Nanobody design against glycine betaine monooxygenase reductase subunit

The target is the glycine betaine monooxygenase reductase subunit (bmoB) of Chromohalobacter israelensis.

Target sequence: MTQNFFNPVTTQTWTNGRHNVRCVKVIQETWDVRTFCFMADQPVLFFFKPGQFVTLELEIDGEAVMRSYTISSSPSVPYSFSITVKRLPDGRVSNWLHENLQVGSELVVHGPVGDFNVIDYPADKVLMLSGGVGVTPLMSMTRWFFDTNANVDLQFVHSARTPRDIIFHRELEHIFSRIPDFRLHIVCERGDESGEPWAGFRGYLAQAMLELMVPDYLEREIFCCGPTPYMKAVKQVLKSNGFDMSHYHEESFGATPADVRADVEELAEQAEAEMEAVDTADMLQVEFSNSGKSIRIMPEETVHAAAAKLGLHIPKACGMGICGTCKVKKLAGEVTMEHNGGITEEDEADGYILSCCSTPKSHVAIEF

Starting nanobody (numbered sequentially, not by an antibody scheme): EVQLVESGGRLVRTGGSLRLSCAASGRTFDYYSMGWFRQAPGKEREVVADISSEGGYTWHADFVKGRFTISRDNAKNTVYLQMNSLKPEDTAVYYCAREDSEYWGEYDHWGQGTQVTVSS

Predicted complex (target, then binder):
């Protein structure tokens, strides 16, 4: 087993593209919110602009699903990156992630991308406005400002339903207690009937409340993320007071402006095309006669992998040529089969191969 | 599976009032923002109003501001649109929709609609 250490001088940074990553940590943030941390198997530096997102490439119930999540971690700690996911009762992807994504899980992500970030819109005075899980891009920005000792006057107004729903509450209080030019305001719509009374602001963010919290809000660069009614309420206050909206930036989770959707679709198509652009000149055809499907594969690929790429499910248990579960009949062609006793000489004489450990030497036809 | 059922649409005279109701099935209603939309013949569907999951944030389109009021009753799993001072231009099919909490700005469930007709 080869150890790979981070060498900050020579370790490569990721770039916008398709990446294989592994979950290395799961953090329960609130009763319904988890943070998932990822690393690559080889050392990689995960630099990005704070506020950017990745898109997960998932398979749920046999269906390919693409879902974008903000990178909630800061690029100041680039040895891993994190996403923060709120579980909703009817949420397909969020529930799947909470139920299936654990330490050791592997997945593919695309990115980093996104125009909602603090790097492209520098300012001396910033106001961050978040509702609910909309805190996640703003948390990435806040961690970045804190970790890099940014010379920024930062006001952060976070809206939550109840005190127990405040995502990152302790860390936000810690960060904002340490920097004189950083101020945090939390608004809860309700108190927590089962817990301590909420001594902070109660209700919903309104103009009078915002004026009390951040009297100079009209002089600030504003970054806003939250549910649609929240963001519309914020914009209504700003526009009604003559705010120059060129200094207002928002992100909507899963918002699909044509350019964002096109970028995600193009990235997925590029990743698929790059896989398909692998040189086919050295490939060998594997035909599955019962299904009528065929595919060209590299000589190093197994017959079982070829079937899987076509959506054909050859049974497999050990994958090492021991158990015989992946046995199929070869009708034509030659393979190299490296088995460990999972097939008899009689079976080989009858044309059977172990698909999980057989690679083509020619065009082959399989009875499957 | 969440189902949304609008009711209350009918013919009314100019200047009249009408209240639309949208009943949601299931036990998850109070987790979601809701919206009212309308679509007149030959026009694109447009948002009329929306409301946050707890009801604290409401928004109304300029063309209905001061005349229409969105509200919700989470105990009854119902969202309302109170429509006052109706105009012929308000004639449309009105739809209730639930905002997708994973894809904000998108709506993942729609009712079948209720027809509102405003006569002169």
């Amino acid at each position: 087993m080869t150890q790979n250490f981070f060498n900050p001088v020579t370790t490569q940074t990721w770039t916008n593209g398709r990446h294989n990553v592994r979950c290395v940590k799961v953090i329960q943030e609130t009763w319904d919110v988890r943070t998932f941390c990822f690393m690559a198997d080889q050392p990689v530096l995960f630099f990005f602009k704070p506020g950017q997102f990745v898109t997960l490439e998932l398979e749920i119930d046999g269906e390919a699903v693409m879902r974008s999540y903000t990178i909630s971690s800061s690029p100041s700690v680039p040895y891993s990156f994190s996403i923060t996911v709120k579980r909703l009762p009817d949420g397909r992807v969020s529930n799947w992630l909470h139920e299936n994504l654990q330490v050791g899980s592997e997945l593919v992500v695309h990115g980093p991308v996104g125009d909602f970030n603090v790097i492209d819109y520098p300012a001396d005075k910033v106001l961050m406005l978040s509702g609910g899980v909309g805190v996640t891009p703003l948390m990435s920005m806040t961690r970045w400002f804190f970790d890099t000792n940014a010379n920024v006057d930062l006001q952060f107004v976070h809206s939550a339903r109840t005190p127990r729903d405040i995502i990152f509450h302790r860390e936000l209080e810690h960060i904002f207690s340490r920097i004189p030019d950083f101020r945090l305001h939390i608004v809860c719509e309700r108190g927590d009937e089962s817990g301590e009374p909420w001594a902070g602001f109660r209700g919903y963010l309104a103009q009078a409340m915002l004026e009390l919290m951040v009297p100079d809000y009209l002089e600030r660069e504003i970054f806003c993320c939250g549910p649609t009614p929240y963001m519309k309420a914020v914009k209504q206050v700003l526009k009604s007071n003559g705010f120059d909206m060129s200094h207002y930036h928002e992100e909507s989770f899963g918002a699909t402006p044509a350019d964002v959707r096109a970028d995600v679709e193009e990235l997925a198509e590029q990743a698929e095309a790059e896989m398909e652009a692998v040189d086919t000149a050295d490939m060998l055809q594997v035909e599955f006669s019962n299904s009528g499907k065929s595919i060209r594969i590299m000589p190093e690929e197994t017959v079982h992998a070829a079937a899987a790429k076509l959506g054909l499910h050859i049974p497999k248990a050990c994958g090492m040529g021991i158990c015989g579960t992946c046995k199929v009949k070869k009708l034509a062609g030659e393979v190299t089969m490296e088995h460990n006793g999972g097939i008899t000489e009689e079976d080989e004489a009858d044309g059977y191969i172990l698909s999980c450990c057989s690679t083509p030497k020619s065009h082959v036809a399989i009875e499957f | 599976e969440v189902q949304l059922v609008e009711s209350g649409g009918r013919l009314v005279r100019t200047g009249g009032s009408l209240r639309l109701s949208c009943a949601a099935s299931g036990r998850t209603f109070d987790y979601y923002s809701m919206g009212w939309f309308r679509q007149a013949p030959g026009k694109e569907r447009e948002v009329v109003a929306d409301i946050s999951s707890e009801g604290g944030y409401t928004w109304h389109a300029d063309f209905v501001k001061g005349r229409f009021t969105i509200s919700r009753d989470n105990a009854k799993n119902t969202v309302y649109l109170q429509m006052n001072s109706l105009k012929p231009e308000d004639t449309a099919v009105y739809y209730c929709a639930r905002e997708d909490s994973e894809y904000w700005g998108e709506y993942d469930h729609w009712g079948q609609g209720t027809q509102v007709t405003v006569s002169s």

Nothing here has been measured: every structure and every outcome is a computed prediction.

1. Tyr57Arg is predicted to weaken binding greatly, and the starting design remains the template, the best design so far. In CDR2, Tyr57 lies against target Tyr204, Leu205, Pro229, Tyr230 and Ala233, and hydrogen bonds to Ser159 and the Leu205 backbone. The arginine variant cannot be placed reliably on the target. A flexible, charged side chain is probably a poor substitute for an aromatic ring in this largely hydrophobic pocket.

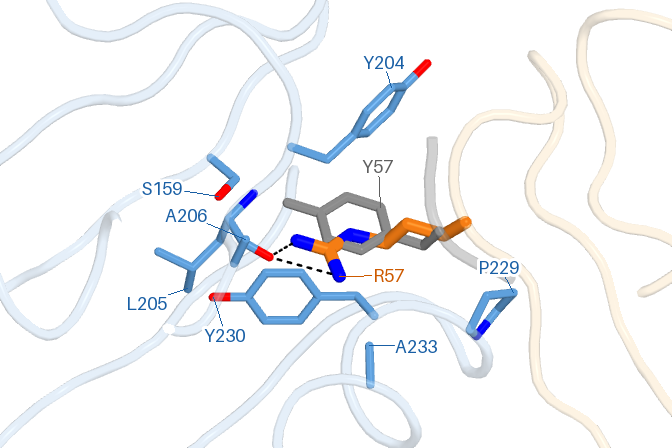
Tyr57Arg, with the old side chain in gray, the new one in orange and target residues, including Tyr204, Leu205 and Tyr230, in blue. Only one of the repeated predictions is pictured each time, with dashes for its possible hydrogen bonds; the text follows the consensus of the predictions, so the two can differ.

2. Arg27Phe/Ser53Asp/Trp104Phe leaves predicted affinity about the same and is not kept. Phe27 in CDR1 reaches target Asp90, whereas the arginine had no stable partner. Asp53 in CDR2 forms a salt bridge with target Arg161 but also sits near the like-charged Glu189. In CDR3, Phe104 keeps most of the tryptophan's contacts, though not its packing against target Gly134 and Phe253. The effects may all be small, or they may cancel.

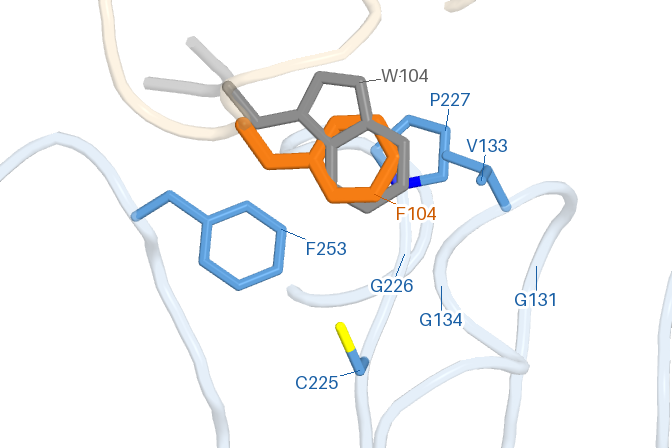
Trp104Phe among target Val133, Cys225, Gly226, Pro227 and Phe253.

3. Glu106Ser is predicted to be harmless but no improvement, so the template stays. This CDR3 glutamate has no lasting contact in the template, and the serine touches target Gly254. Neither the charge nor the small new contact appears to matter much.

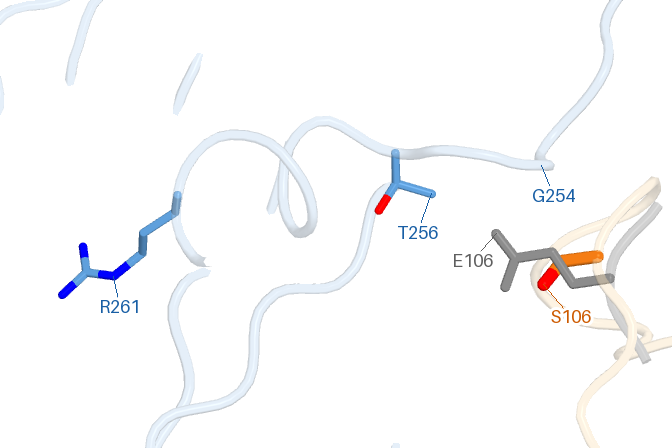
Glu106Ser with target Gly254, Thr256 and Arg261.

4. Trp104Phe alone is predicted to strengthen binding, and this variant becomes the template. Like the tryptophan, the phenyl ring rests against target Val133, Gly134, Cys225, Gly226 and Pro227, and the backbone still hydrogen bonds to target Ser252 and Phe253, although packing with Phe253 is lost. Salt bridges appear from binder Asp30 to target Arg161 and from binder Asp100 to target Arg67. The smaller ring may fit this glycine-lined pocket more easily and let the surrounding loops settle.

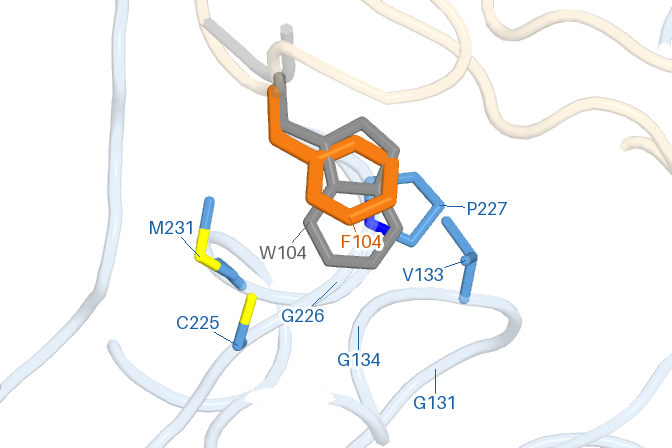
Trp104Phe with target Val133, Gly134, Cys225 and Pro227, the old binder overlaid on the new pose.

5. With Arg27Phe/Ser33Ala/Ser101Thr, predicted binding is far weaker, and the variant is dropped. Phe27 again meets target Asp90, and Ala33 in CDR1 touches target Pro229 as the serine did. Thr101 in CDR3 only grazes target Leu88, against which the serine rested, and neighbouring binder Glu102 loses its salt bridge to target Arg67. A branched side chain at 101 may disturb the loop, or the Ser33 hydroxyl may matter; the variant does not separate these possibilities.

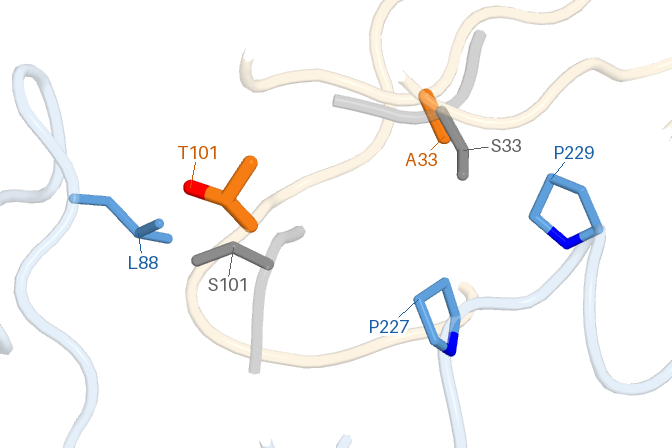
Ser33Ala and Ser101Thr with target Leu88, Pro227 and Pro229.

6. Arg27Phe/Ser53His is expected to hurt, so the template is unchanged. Ser53 only brushes target Arg161, while the histidine lies against it and hydrogen bonds to target Glu189. Phe27 adds its contact with target Asp90, and binder Tyr32 loses touch with target Leu88. These changes look mostly favorable and do not explain the result.

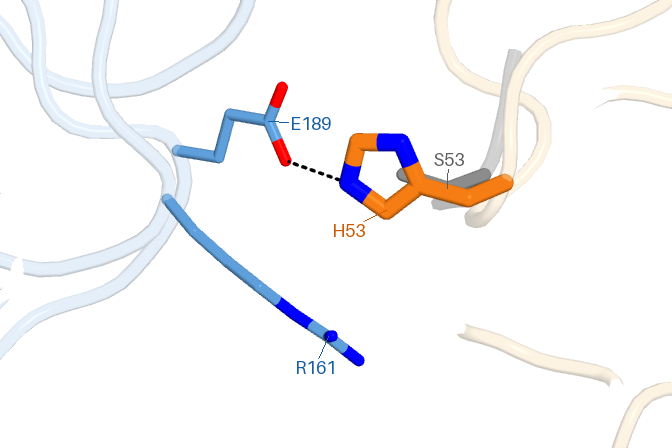
Ser53His beside target Arg161 and Glu189.

7. Arg27Phe/Tyr103His gives higher predicted affinity, and both mutations enter the template. Phe27 contacts target Asp90 as before. In CDR3, His103 preserves the tyrosine's packing with target Arg67, Ser68 and Phe253 and its hydrogen bond to the Ser68 backbone, while exchanging a bond to the Ser68 side chain for one to Arg67. The compact polar ring may suit this polar strand. Since earlier variants carrying Phe27 brought no gain, histidine is the likelier contributor, but neither mutation is tested alone.

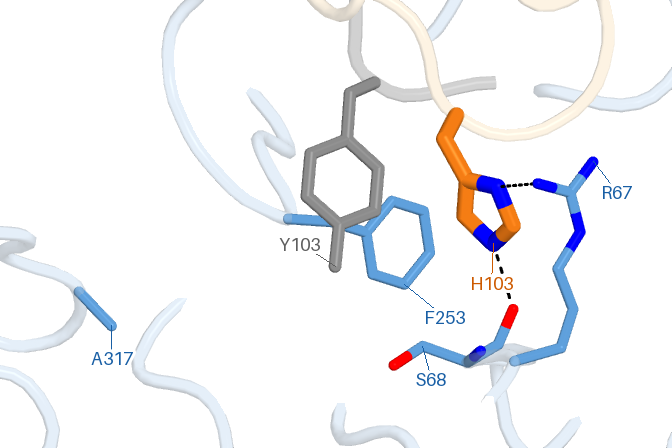
Tyr103His with target Arg67, Ser68 and Phe253.

8. Ser101Asp/His103Tyr is predicted to be harmful and is not adopted. Asp101 stays against target Leu88 and gains a salt bridge to Lys86. The restored Tyr103 keeps the histidine's hydrogen bonds but touches target Gly254 instead of Phe253. Meanwhile, binder Asp100 and Glu102 both lose their salt bridges to target Arg67. The new charge pair plausibly fails to repay those losses, though either mutation could cause them.

9. For Tyr31Trp/Gly35Ser/Ser53Trp, predicted affinity is lower, and the template stands. The tryptophan at CDR1 position 31 retains the contact with target Pro89 and also reaches the target's own Trp31. Binder Trp53 gains a contact with target Arg161, while position 35 stays off the interface. However, binder Phe27 parts from target Asp90, and binder Ser101 from target Leu88. Extra bulk at 31 may loosen the fit along this target loop.

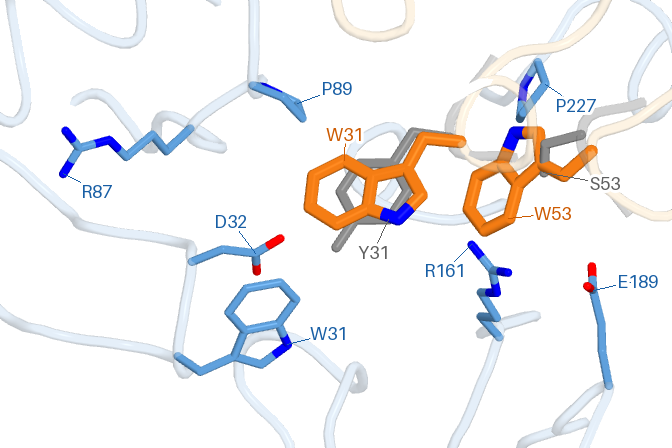
Tyr31Trp and Ser53Trp with target Trp31, Pro89, Arg161 and Glu189.

10. Gly35Ser/Ser52Asn/Ser53Trp is predicted to weaken binding and is set aside. Trp53 lies against target Arg161 and Pro227 and hydrogen bonds to Glu189, all contacts the serine lacks. Asn52 in CDR2 touches target Pro229 just as Ser52 does, and Ser35 makes no stable contact. The contacts offer no clear cause, though asparagine may be too large for the space beside the proline.

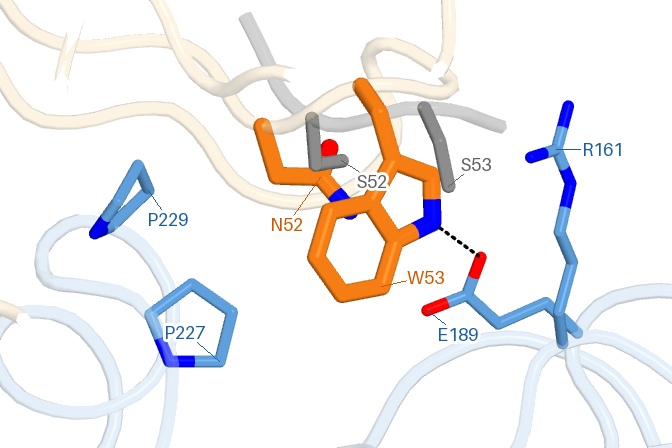
Ser52Asn and Ser53Trp with target Arg161, Glu189, Pro227 and Pro229.

11. Tyr31Phe/Gly35Ser/Ser53Trp/Glu54Asp/Gly55Ser is expected to help slightly, and all five mutations pass into the template. Phe31 stays on target Pro89, and its backbone hydrogen bonds to target Arg161. Trp53 rests against target Arg161 and Arg190 and bonds to Glu189. Shortening Glu54 to aspartate gives up the salt bridge to target Arg161, keeps the one to Arg190, and adds packing and a hydrogen bond with Tyr204. Neither new serine has a stable target partner. The shorter acid may make room for the ring at 53, but no single mutation can be credited.

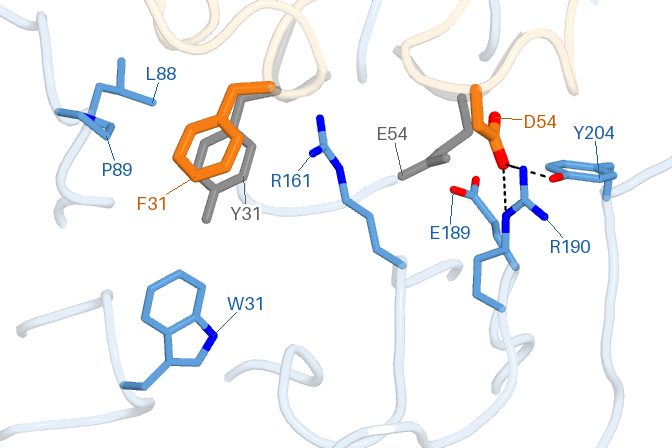
Tyr31Phe and Glu54Asp with target Pro89, Arg161, Arg190 and Tyr204.

12. Trp53Tyr makes no appreciable difference to predicted binding, so the template keeps tryptophan. Tyrosine reproduces the packing with target Arg161 and Arg190 and the hydrogen bond to Glu189. Both residues offer a flat face to the arginines and a donor to the glutamate, which probably makes them interchangeable here.

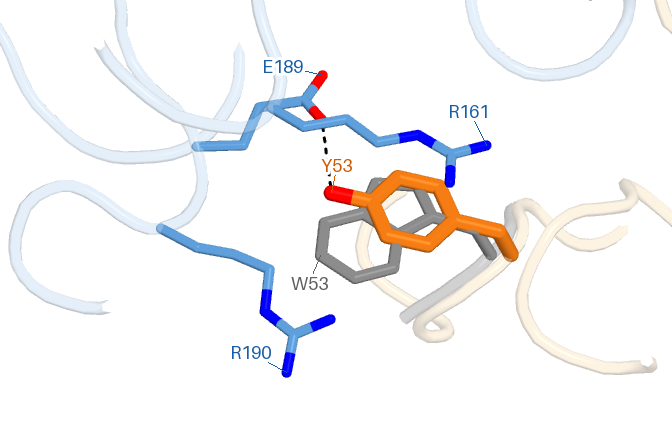
Trp53Tyr with target Arg161, Glu189 and Arg190.

13. Phe27Arg/Phe31Tyr restores two starting residues and leaves predicted affinity essentially level; the template is retained. Arg27 gives up the contact with target Asp90, but binder Thr28 now touches and hydrogen bonds to that residue, perhaps compensating. Tyr31 leans on target Leu88 instead of Pro89 and keeps its backbone bond to target Arg161. Phenylalanine seems dispensable at both positions.

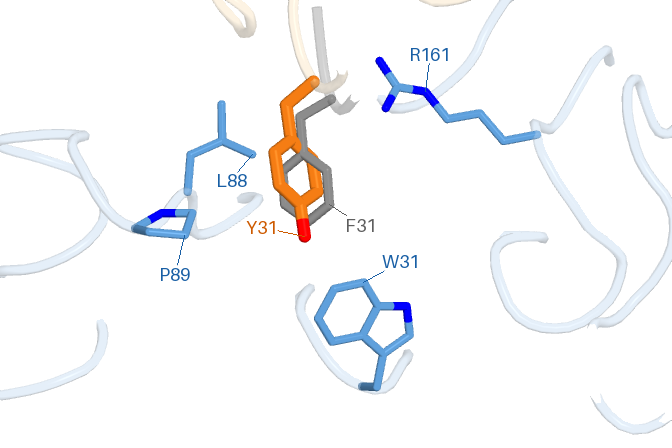
Phe31Tyr with target Trp31, Leu88, Pro89 and Arg161.

14. With Ser35Gly/Thr58Val/Ala61Lys, predicted binding is weaker, and none of the mutations is kept. These positions, in CDR1, CDR2 and the framework respectively, have no stable target contact before or after. Elsewhere, binder Glu102 leaves target Leu88, and binder Glu44 meets target Arg261 and His313. The contacts do not account for the loss, which may arise indirectly from how the nanobody supports its loops.

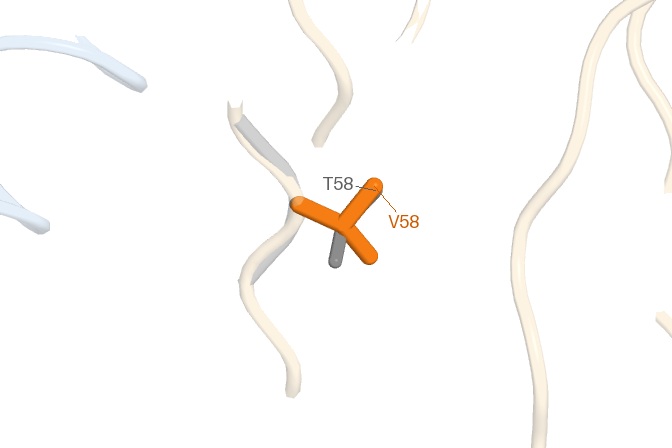
Thr58Val, with the old binder overlaid on the new pose and no target residue near enough to draw.

15. Thr58Val/Gly105Asn is predicted to be harmless, without displacing the template. Val58 again makes no lasting contact. Asn105 in CDR3 keeps the glycine's backbone hydrogen bond to target Thr228 and adds side-chain bonds to Thr228 and Glu250, while adjacent binder Phe104 loses contact with target Val133. The polar gains may be offset by poorer seating of that ring.

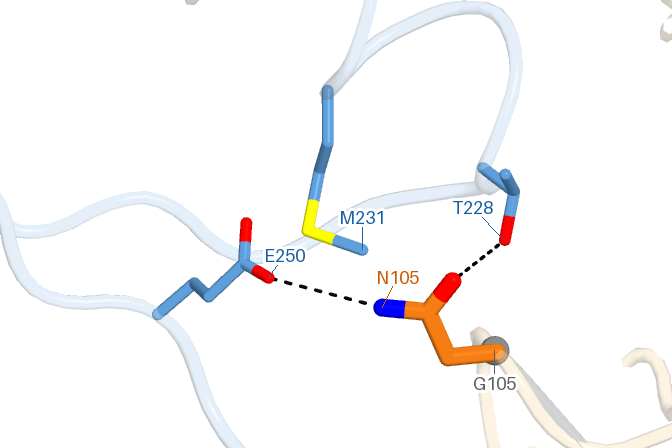
Gly105Asn with target Thr228, Met231 and Glu250, the old binder overlaid on the new pose.

16. Phe27Leu/Phe31Tyr/Thr58Val is expected neither to help nor to hurt, and the template carries on. The binder shifts on the target, Leu27 only skims target Asp90, and Val58 remains out of contact. Tyr31 spreads across target Lys86, Leu88 and Pro89 and hydrogen bonds to Lys86. These extra contacts bring no net gain, consistent with a tolerant stretch of CDR1.

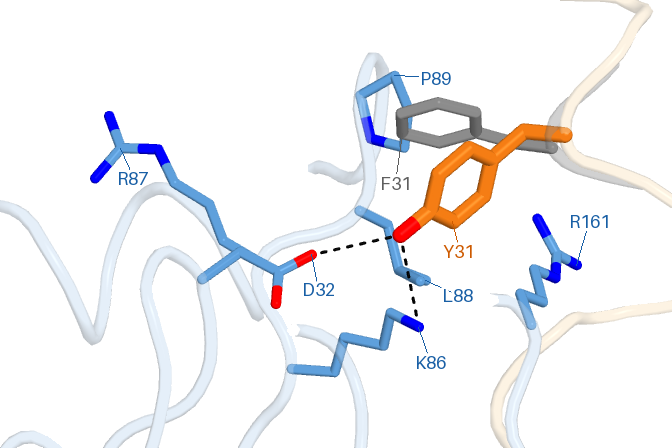
Phe31Tyr with target Lys86, Leu88, Pro89 and Arg161, the old binder overlaid on the new pose.

17. For Phe31Tyr/Trp53Tyr/Ser101Ala, predicted affinity is slightly higher, making this the new template. Tyr31 adds target Lys86 and Leu88 to the existing Pro89 contact, and Tyr53 maintains the contacts with target Arg161, Glu189 and Arg190. Ala101 sits against target Leu88 as the serine did, and a methyl group may better suit that nonpolar neighbour. Both tyrosines appeared earlier in neutral variants, which hints at a role for the alanine without isolating it.

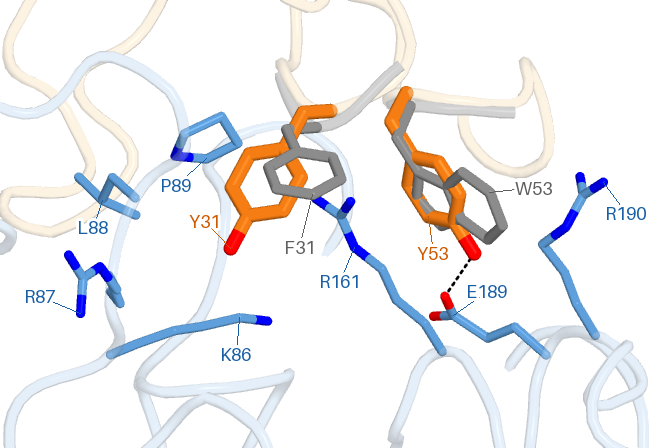
Phe31Tyr and Trp53Tyr with target Lys86, Leu88, Pro89, Arg161, Glu189 and Arg190.

18. Gly56Glu/Arg98His is predicted to weaken binding slightly and is not carried forward. Glu56 in CDR2 rests against target Tyr204, which the glycine scarcely reaches. In CDR3, His98 loses the arginine's salt bridge to target Asp90; binder Tyr32 also loses its hydrogen bond to that residue, while binder Thr28 gains bonds to it. The cost could come from this rearrangement or from replacing a flexible loop glycine.

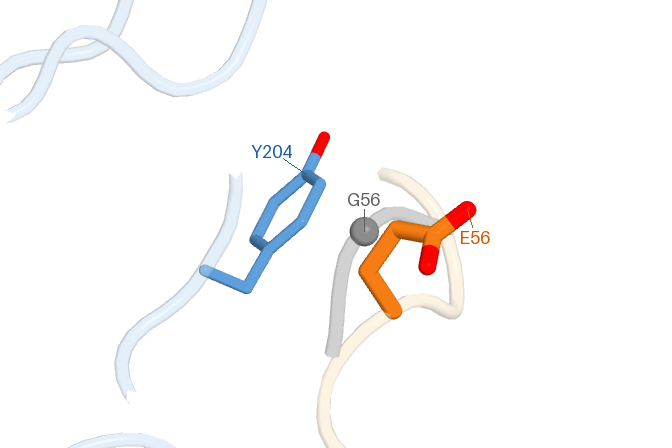
Gly56Glu beside target Tyr204.

19. After Asp50Ser/Arg98Lys, predicted binding is about the same, and the template holds. Ser50 in CDR2 trades a salt bridge to target Lys232 for contact with Pro229, and Lys98 does not maintain the bridge to target Asp90. The binder shifts, and its framework Arg10 picks up target Val278 and a salt bridge to Asp282. Either the original bridges contribute little or the new contacts make up for them.

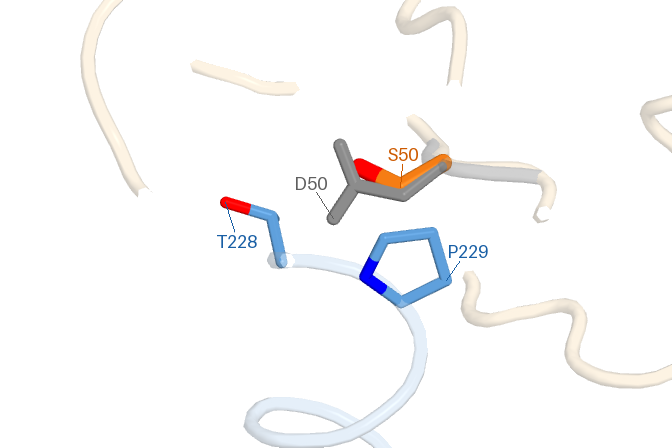
Asp50Ser with target Thr228 and Pro229, the old binder overlaid on the new pose.

The best design overall is variant 17, which differs from the start by Arg27Phe/Gly35Ser/Ser53Tyr/Glu54Asp/Gly55Ser/Ser101Ala/Tyr103His/Trp104Phe. Its predicted binding is far stronger than that of the starting nanobody, and its interface is modelled with confidence.

Final sequence: EVQLVESGGRLVRTGGSLRLSCAASGFTFDYYSMSWFRQAPGKEREVVADISYDSGYTWHADFVKGRFTISRDNAKNTVYLQMNSLKPEDTAVYYCAREDAEHFGEYDHWGQGTQVTVSS

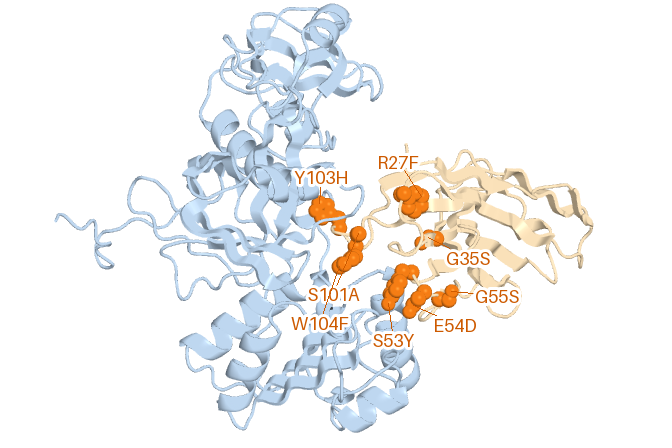
The whole final complex, with the target in pale blue, the binder in pale orange and the side chains that differ from the start as orange spheres.

Against this target, the predictions favor two aromatic anchors on the binder. Tyr57 fills the pocket formed by target Tyr204, Leu205, Pro229, Tyr230 and Ala233. Phe104 lies against target Val133 and Cys225 to Pro227, and its replacement of tryptophan is the only gain traced to a single mutation.

In the rest of CDR3, they favor acids at 100 and 102 paired with target Arg67, a small alanine or serine at 101 against target Leu88, and probably histidine at 103. Binder Glu99 and the backbone at 105 hydrogen bond to target Thr228. In CDR2, tyrosine or tryptophan at 53 suits target Arg161, Glu189 and Arg190, although it features in a gain only alongside other changes, including Asp54 and Ser55. Tyrosine or phenylalanine at binder position 31 covers target Pro89. Binder positions 27, 58, 105 and 106 tolerate some variation.

The clearest thing to avoid is arginine at binder position 57. Threonine or aspartate at 101, tryptophan at 31, histidine at 53, and replacements for the serines at 33 and 52 beside target Pro229 are also suspect, though each is seen only in combination. An added salt bridge or hydrogen bond often leaves predicted affinity no higher, so each is best judged together with the neighbouring contacts it disturbs.